# Designing a minibinder for an archaeal tryptophan synthase alpha chain

One loop valine stands out at this site on the archaeal tryptophan synthase alpha chain, ringed by side chains of an 84-residue helical binder. All structures and binding outcomes here come from computation, not measurement.

Target: MSSSSSSRSSNNNSSRKENPIDVRLREVMARGEYALIGYMVAGYPDEHTCLDLALAMIDGGVDILEIGIPFSDPIADGPTIQRASYIALSNGITPRKAFDIARRIKDASNTPLVAMTYYNIVYRLGVERFMSMAREHGIDGLIVPDLTYEEADDVIRVAHIHGMDLIFLVAPNTSDERINMIAGVSKGFLYLVSVYGTTGERDRFYEYTTNAIRRVKGLMMGRVPLAVGFGISRKEHVRLMIDAGADAIVVGSAFINIIEKGNNDKDGMLKGIRQLAYELKQATKRLA

Starting binder: EEYDFTKFFSDEADKAFFRAVEEAREKRRRKEPVPEELVEKMAEYMKDEGISVGNVILVLMVQGDASRRQLRDLRRRLQEIIDR

Predicted complex (target, then binder):
């Protein structure tokens, strides 16, 4: 009786357990599909509605959900995400409330969760305490856009101890040597970002975009999946990126634009979010 | 040593923009101020093409050769020109 309980608890202990992000990416790709990563802003447009919208993204086909923790100085956010974050902050969102929202999403869906935060939030709480609280609230991965590889040693160590996937970013103009080093430490996936957010839709940028993806994919040597977010809003964008070598597609502003244009029509927002997620997810599937 | 991805553009304005981004990165790597002329060149292209300042700052930030203060200053300078 008691001894069998003891062996079960030691069998399932945390640090040896595979991260849910890694499991989900492997499962999706084993099905002949590619992953859809959706982005939301915690507390946007308000705390109740953002949960329903997150679940609508998941219901539509989002495989991994990225949750932005609003910050007062978001130097690397585009204007759509900045407006959403401002509204969430004006309504009283805090990092603690963002963790509570993440917990509720995890309980309702069991979807792998990535927090996106600026480093000051991690620093003010303390790296160890941040990781512990994040894991307790169901956060499986972390993106800290202003934490560079060169400054990340302590955060990498603590993330490893807590079973957190610390996800790093590269750009098309990142050197071969730097891509190789970052690919060696990134967990979950490597995130390729670009200056061409919504403008990356134009035909003349096709060769630039696809060559950047091919180059980075080749340099990664299969160490982690490659996630790409070049202003994706239509299924044609998804197809282009996948054909070039992307393993996962990150969609942010397109979801937020639906909410922004919804003008307090919650049912319309939910339907639009679910429909966009569905259309983009179908584009990630192989056709027989 | 540095990968020259500008070869994938045939448009000279596209090439010039990416060279300006690389030049701005080089200035910050050397702890030198980014010249106002370079900031203006970048901002004019960004305005014409609908490129957000946040995306450019992110691309520069991930390279690891600038402080947050330098990037915040560049963000302000670019945004001021674009908002005109």
């Amino acid at each position: 009786m008691s001894s069998s309980s003891s062996s079960r608890s030691s069998n399932n202990n945390s640090s040896r357990k595979e991260n849910p992000i890694d499991v989900r990416l492997r499962e999706v790709m084993a099905r002949g599909e590619y992953a859809l990563i959706g982005y939301m802003v915690a507390g946007y447009p308000d705390e109740h509605t953002c949960l329903d919208l997150a679940l609508a993204m998941i219901d539509g086909g989002v495989d991994i959900l990225e949750i932005g923790i609003p910050f007062s100085d978001p130097i690397a956010d585009g204007p759509t995400i900045q407006r959403a974050s401002y509204i969430a902050l004006s309504n009283g969102i805090t990092p603690r409330k963002a963790f509570d929202i993440a917990r509720r999403i995890k309980d309702a869906s069991n979807t792998p969760l990535v927090a996106m935060t600026y480093y000051n939030i991690v620093y003010r709480l303390g790296v160890e305490r941040f990781m512990s609280m994040a894991r307790e609230h169901g956060i499986d991965g972390l993106i800290v856009p202003d934490l560079t590889y060169e400054e990340a040693d302590d955060v990498i160590r603590v993330a490893h101890i807590h079973g957190m996937d610390l996800i790093f970013l590269v750009a098309p103009n990142t050197s071969d040597e730097r891509i190789n080093m970052i690919a060696g430490v990134s967990k979950g996936f490597l995130y390729l970002v670009s200056v061409y957010g919504t403008t990356g839709e134009r035909d003349r940028f096709y060769e630039y975009t696809t060559n950047a993806i091919r180059r980075v994919k080749g340099l990664m040597m299969g160490r982690v999946p490659l996630a790409v977010g070049f202003g994706i809003s239509r299924k044609e964008h998804v197809r282009l990126m996948i054909d070039a070598g992307a393993d996962a597609i990150v969609v942010g502003s397109a979801f937020i634009n639906i909410i922004e244009k919804g003008n307090n029509d919650k049912d319309g927002m939910l339907k639009g979010i679910r429909q966009l997620a569905y259309e983009l997810k179908q584009a990630t599937k192989r056709l027989a | 040593e540095e990968y020259d991805f500008t070869k994938f553009f045939s448009d000279e304005a596209d090439k010039a923009f990416f060279r300006a981004v690389e030049e701005a990165r080089e200035k910050r790597r050397r702890k030198e101020p980014v010249p106002e002329e370079l900031v203006e060149k970048m901002a004019e292209y960004m305005k014409d093409e609908g490129i957000s300042v946040g995306n450019v700052i992110l691309v520069l930030m991930v390279q690891g050769d600038a402080s947050r203060r330098q990037l915040r200053d560049l963000r302000r300078r670019l945004q001021e020109i674009i908002d005109r």

Substitutions are always in the binder. Each variant is built on, and compared with, the best design so far: the incumbent.

## 1. Y45F, S52D

Problem: What do Y45F in helix 2 and S52D in the following loop do?

Solution: They are predicted to weaken binding. Without a hydroxyl, Phe45 cannot hydrogen-bond to target Tyr196, and Asp52 only grazes target Pro79, where serine packed. Their separate effects are unresolved.

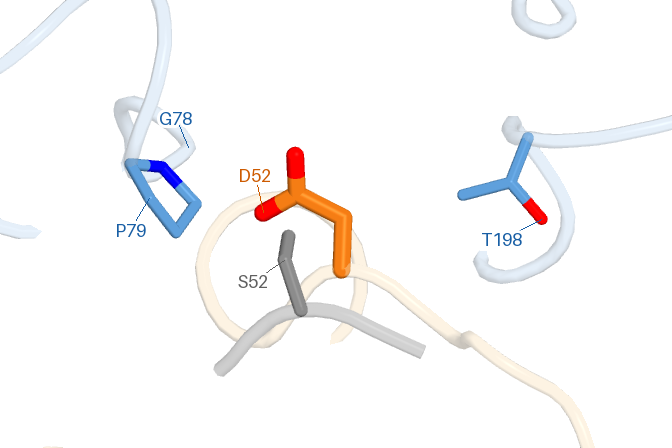
S52D near target Gly78, Pro79 and Thr198, with the old side chain gray, the new one orange and target residues blue. Only one of the repeated predictions is pictured each time, with dashes for its possible hydrogen bonds; the description keeps to bonds found in a majority of the models.

## 2. D14R, V56I, R75A

Problem: How do D14R, V56I and R75A, in three different helices, fare?

Solution: They are predicted to be tolerated but are not kept. Position 14 trades its salt bridge with target Arg204 for packing, Ile56 still meets target Val195, and Ala75 leaves target Ile75. The salt bridge appears dispensable.

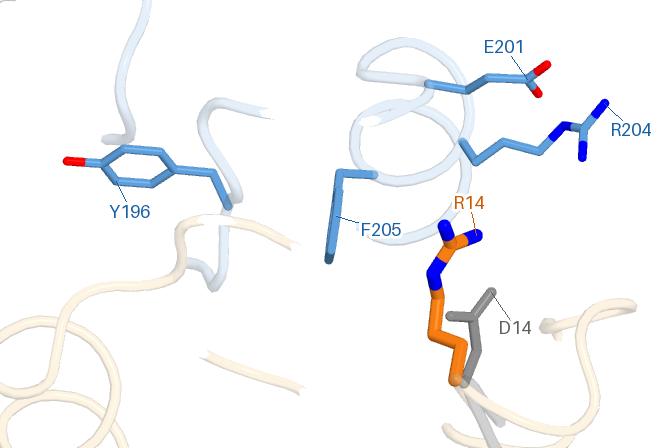
D14R near target Tyr196, Arg204 and Phe205.

## 3. E2A, Y45M, E49T

Problem: What follows from E2A near the N-terminus, with Y45M and E49T in helix 2?

Solution: The variant underperforms in silico. Met45 loses the hydrogen bond to target Tyr196, and short, neutral Thr49 forfeits salt bridges to target Arg202 and Arg204. Position 2 makes no lasting contact either way, which points toward helix 2.

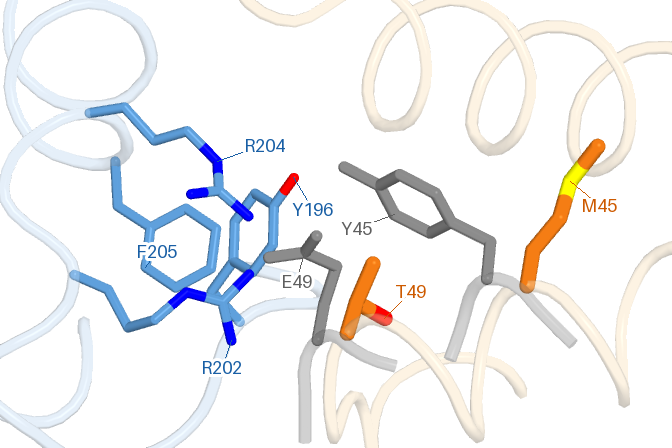
E49T and Y45M near target Tyr196, Arg202 and Arg204.

## 4. Y45F, M61S, Q63E

Problem: What if Y45F accompanies M61S and Q63E in helix 3?

Solution: Predicted binding weakens sharply. Ser61 hydrogen-bonds to the backbone of target Pro145 but surrenders methionine's packing on Ile75, Pro145 and Asp146. Glu63, lacking glutamine's amide donor, keeps the bond to target Thr174 but loses Asn173 and Arg178. Phe45 again barely reaches target Tyr196.

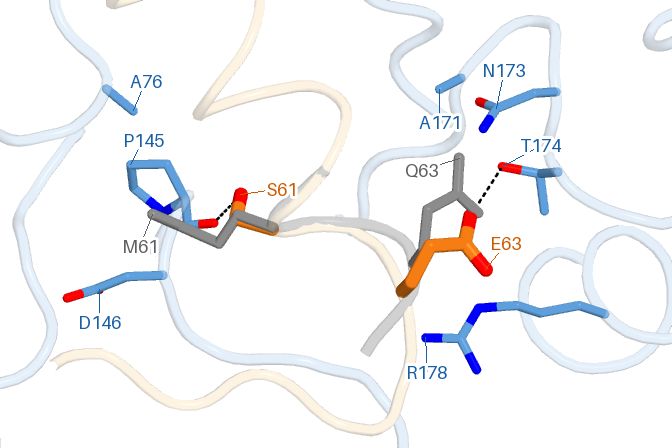
Q63E and M61S near target Pro145, Asp146, Asn173, Thr174 and Arg178.

## 5. D14L, Y45F

Problem: And if Y45F accompanies D14L in helix 1?

Solution: This pair is predicted to be advantageous and becomes the incumbent. Leu14 exchanges the salt bridge to target Arg204 for packing on Tyr208, while Phe45 shifts from target Tyr196 to Arg204. Covering an aromatic ring with leucine plausibly outweighs the lost polar bonds.

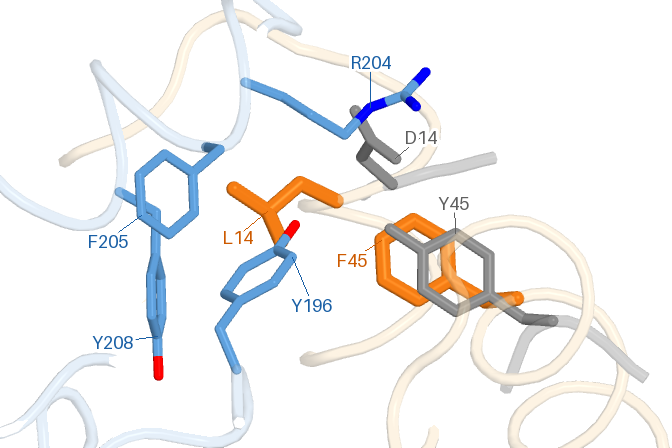
D14L and Y45F near target Tyr196, Arg204 and Tyr208.

## 6. S10Y, I57F, R75Y

Problem: How do three aromatics fare: S10Y in the opening loop, I57F in helix 3 and R75Y in helix 4?

Solution: They are predicted to be highly damaging. Tyr10 replaces serine's hydrogen bonds to target Glu207 with packing. Phe57 keeps target Ile75 but loses Ala76. Tyr75 swaps a hydrogen bond to the target's Ile75 backbone for one to Gln82. The rings may suit these spots poorly.

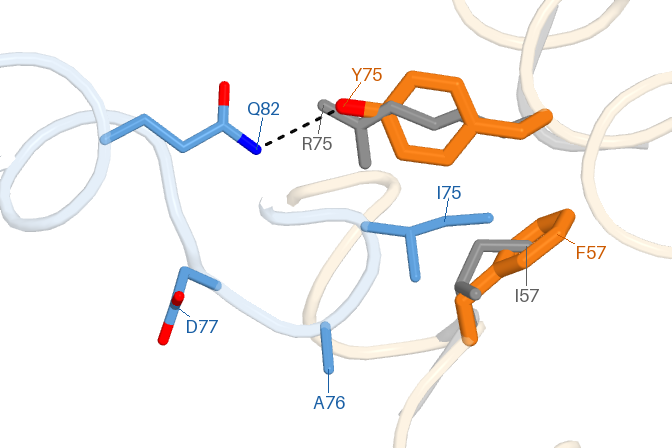
R75Y and I57F near target Ile75, Ala76 and Gln82.

## 7. E2P, K7E, D48E

Problem: What about E2P and K7E in the opening loop, with D48E in helix 2?

Solution: The variant ties in silico, so the incumbent stays. Positions 2 and 7 remain without lasting contacts. The longer Glu48 loses aspartate's salt bridge to target Arg202, suggesting that this pairing contributes little.

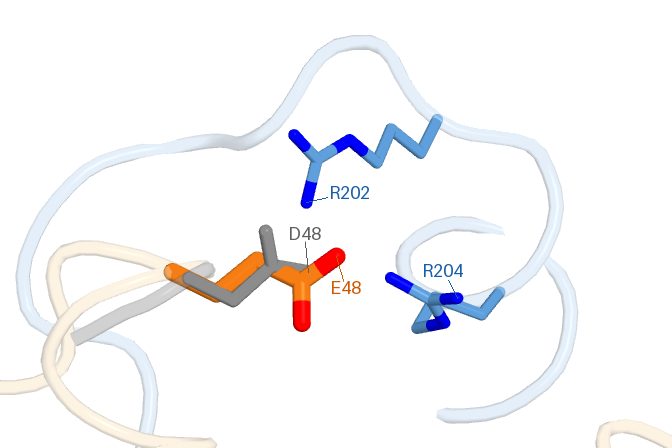
D48E near target Arg202 and Arg204.

## 8. F9L, S52D

Problem: What happens with two loop substitutions, F9L and S52D?

Solution: Both are predicted to be tolerated, without displacing the incumbent. Leu9 releases target Glu207 but still packs on Tyr208, so a smaller hydrophobe seems sufficient. Asp52 again only skims target Pro79.

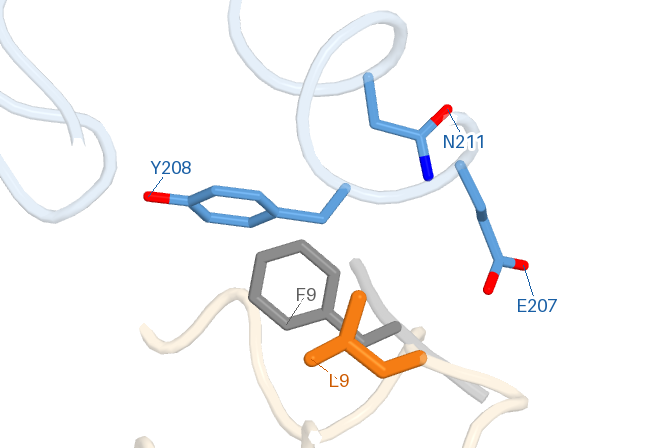
F9L near target Glu207, Tyr208 and Asn211.

## 9. K27R, G54Y, N55S

Problem: How does K27R in helix 1 combine with G54Y and N55S in helix 3?

Solution: Predicted binding is essentially unchanged, and the incumbent remains. Tyr54 spreads over target Ile75 through Gly78, which glycine scarcely reached, and hydrogen-bonds to Gln82. Ser55 still packs on target Val195 but loses the bond to its backbone. Position 27 stays uninvolved. Added contact need not bring a gain.

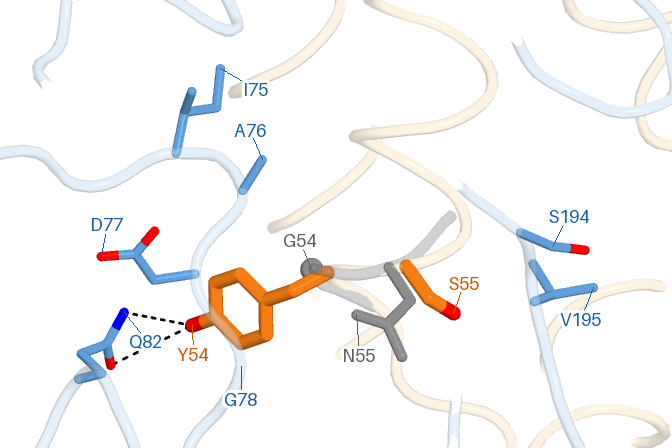
G54Y and N55S near target Ile75, Asp77, Gln82 and Val195.

## 10. F45M, I51M

Problem: What comes of F45M in helix 2 and I51M in the next loop?

Solution: The pair underperforms in silico. Met45 loses the ring's packing on target Arg204, while Met51 retains isoleucine's partners, target Val195 and Tyr196. Flexible methionines may hold this region less firmly.

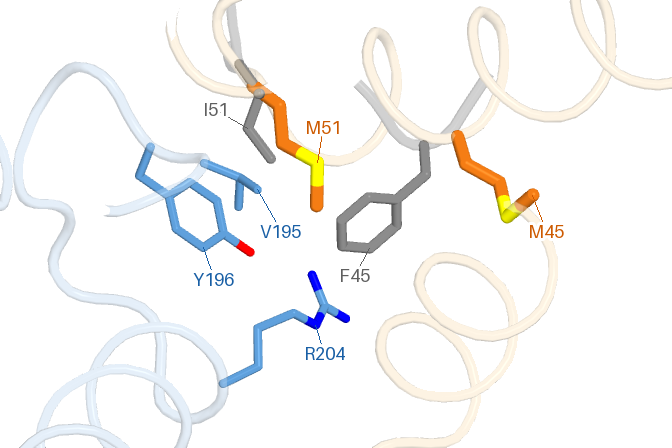
I51M and F45M near target Val195, Tyr196 and Arg204.

## 11. D11M, L14M

Problem: What do D11M and L14M do around the start of helix 1?

Solution: They are predicted to weaken binding greatly. Met14 extends its packing beyond target Tyr208 to Tyr196 and Phe205, but neutral Met11 abandons aspartate's salt bridge with target Arg204. That lost charge pair is the likelier cause.

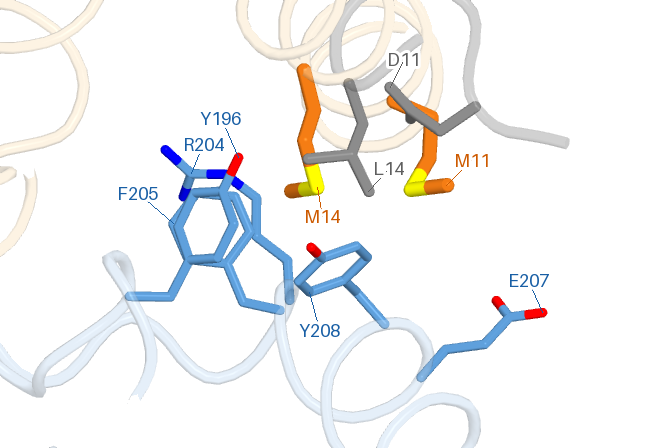
L14M and D11M near target Tyr196, Arg204, Phe205 and Tyr208.

## 12. F45Q, V62Y

Problem: How do F45Q in helix 2 and V62Y in helix 3 fare?

Solution: The variant underperforms badly in silico. Gln45 leaves target Arg204. Tyr62 keeps target Leu169 and hydrogen-bonds to the backbone of Val144 and Pro145, but gives up valine's packing on Val170 and Ala171. This spot may prefer a compact side chain.

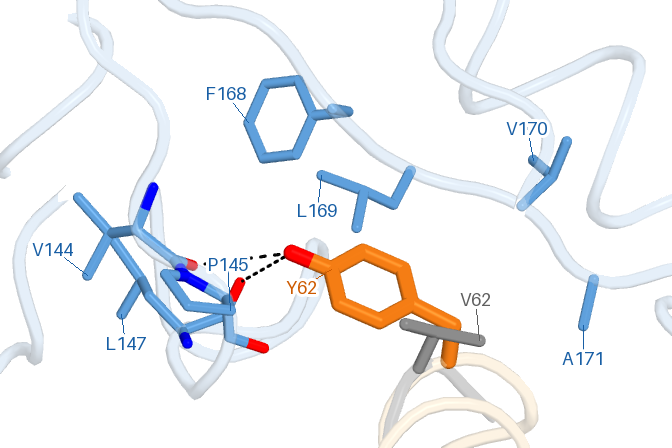
V62Y near target Val144, Pro145, Leu169, Val170 and Ala171.

## 13. E22R, D48S

Problem: What if E22R and D48S remove acids from helices 1 and 2?

Solution: The change is predicted to be tolerated, leaving the incumbent in place. Arg22 drops the hydrogen bond to target Asn173, and Ser48 the salt bridge to target Arg202. Neither link seems essential.

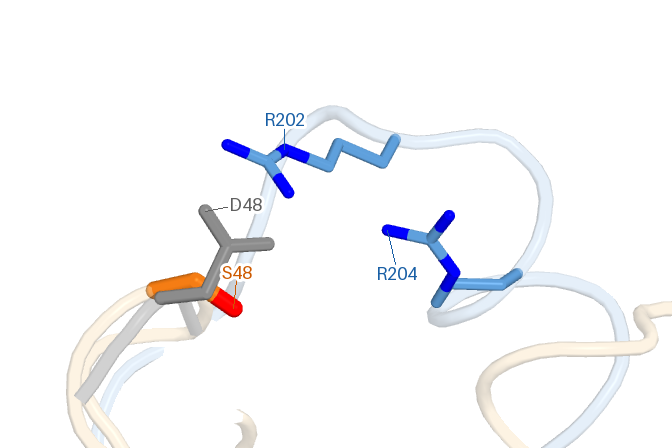
D48S near target Arg202 and Arg204.

## 14. Y3F, D11E, A13N

Problem: What follows from Y3F and D11E in the opening loop, with A13N in helix 1?

Solution: They are predicted to be severely damaging. Phe3 loses tyrosine's hydrogen bond to target Arg215 and its packing on Asn173, Ser175 and Arg215. Glu11 loses target Arg204 despite keeping its charge, so length may matter. Asn13 makes no lasting contact, where alanine had little.

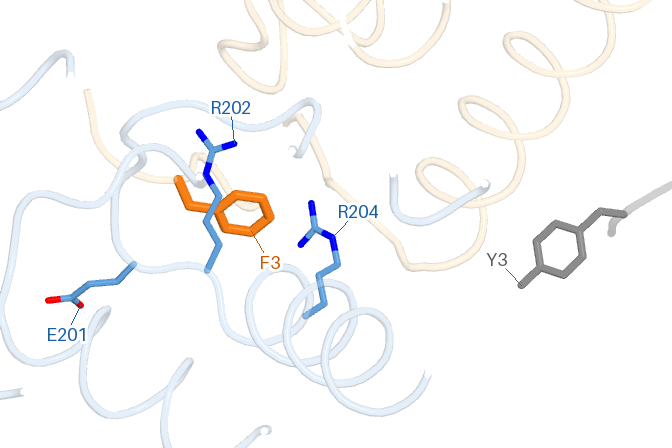
Y3F with target Glu201, Arg202 and Arg204, the old binder overlaid on the new pose.

## 15. G54Y, N55L, L58W

Problem: What happens when helix 3 carries G54Y, N55L and L58W?

Solution: Predicted binding falls steeply. Tyr54 covers target Ala76 through Pro79, and Leu55 trades the bond to the target's Val195 backbone for wider packing. Trp58 reaches beyond target Ala76 and Val193 to Met116, Pro145, Leu169 and Phe230. Tyr54 was tolerated earlier, so crowding by the other two is a plausible explanation.

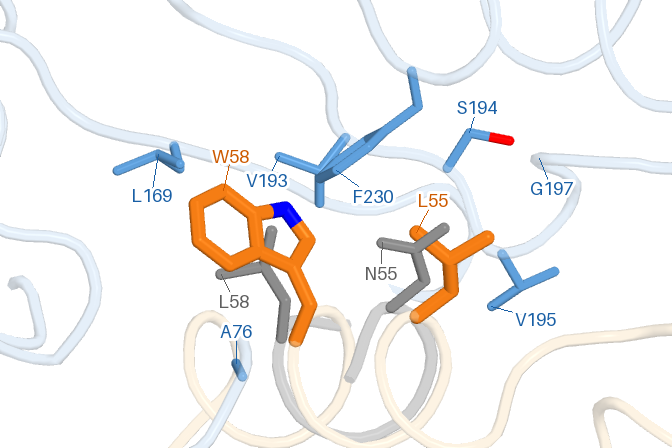
L58W and N55L near target Ala76, Val193, Val195 and Phe230.

## 16. E2P, E12P, N55D

Problem: How do E2P near the N-terminus, E12P in helix 1 and N55D in helix 3 fare?

Solution: They are predicted to strengthen binding and form the new incumbent. Neither position 2 nor 12 holds the target, before or after. Asp55 packs on target Val195 without asparagine's hydrogen bond. Binder residues 48 and 49 gain backbone bonds to target Thr199 and Thr198, but so did unimproved variants. Contacts leave the gain unexplained; the prolines may stiffen the binder.

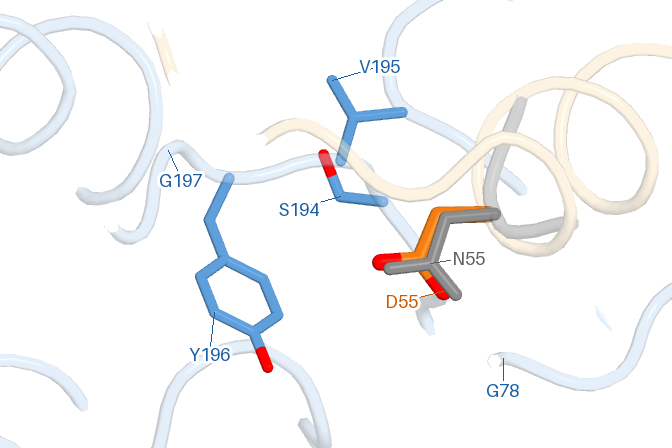
N55D near target Ser194, Val195 and Tyr196.

## 17. F9Y, D11G, R75L

Problem: What about F9Y and D11G in the opening loop, with R75L in helix 4?

Solution: The variant underperforms heavily in silico. Tyr9 keeps target Tyr208 but loses Glu207, and Leu75 still packs on target Ile75. Gly11 has no side chain to pair with target Arg204, which again suggests that the aspartate matters.

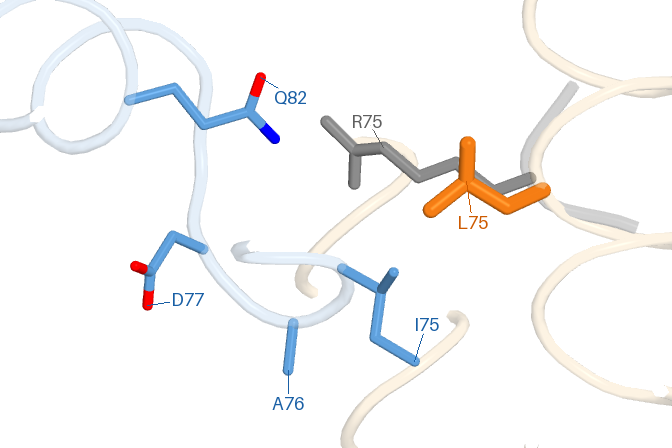
R75L near target Ile75, Ala76 and Gln82.

## What this target wants

The best design, predicted to outperform the start with a confidently modelled interface, carries E2P, E12P, D14L, Y45F and N55D.

Final binder: EPYDFTKFFSDPALKAFFRAVEEAREKRRRKEPVPEELVEKMAEFMKDEGISVGDVILVLMVQGDASRRQLRDLRRRLQEIIDR

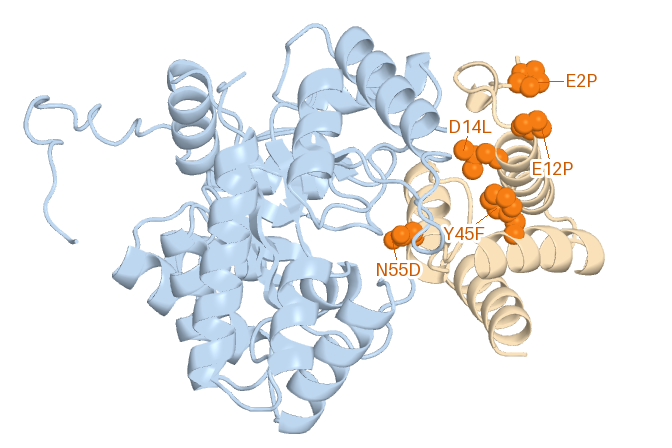
The final complex, target pale blue and binder pale orange, with side chains that differ from the start as orange spheres.

The predictions favor a hydrophobic center. Binder Phe9, Leu14 and Phe18 cover target Tyr208, while Phe18, Ile51 and Val56 surround target Val195. Along helix 3, Ile57, Leu58, Val59, Met61 and Val62 supply aliphatic packing against the target's loops.

Around this center, they favor aspartate at binder position 11 and glutamate at 49, both facing target Arg204. Binder Tyr3, Ser10 and Gln63 hydrogen-bond to target Arg215, Glu207 and Asn173/Thr174, respectively. Positions 22 and 48 appear permissive.

Because substitutions came in groups, the cautions are inferences: avoid replacing binder Asp11, putting large rings at 57, 58 or 62, shrinking Met61, or using methionine or glutamine at 45. The predictions favor well-fitted side chains over sheer breadth of contact.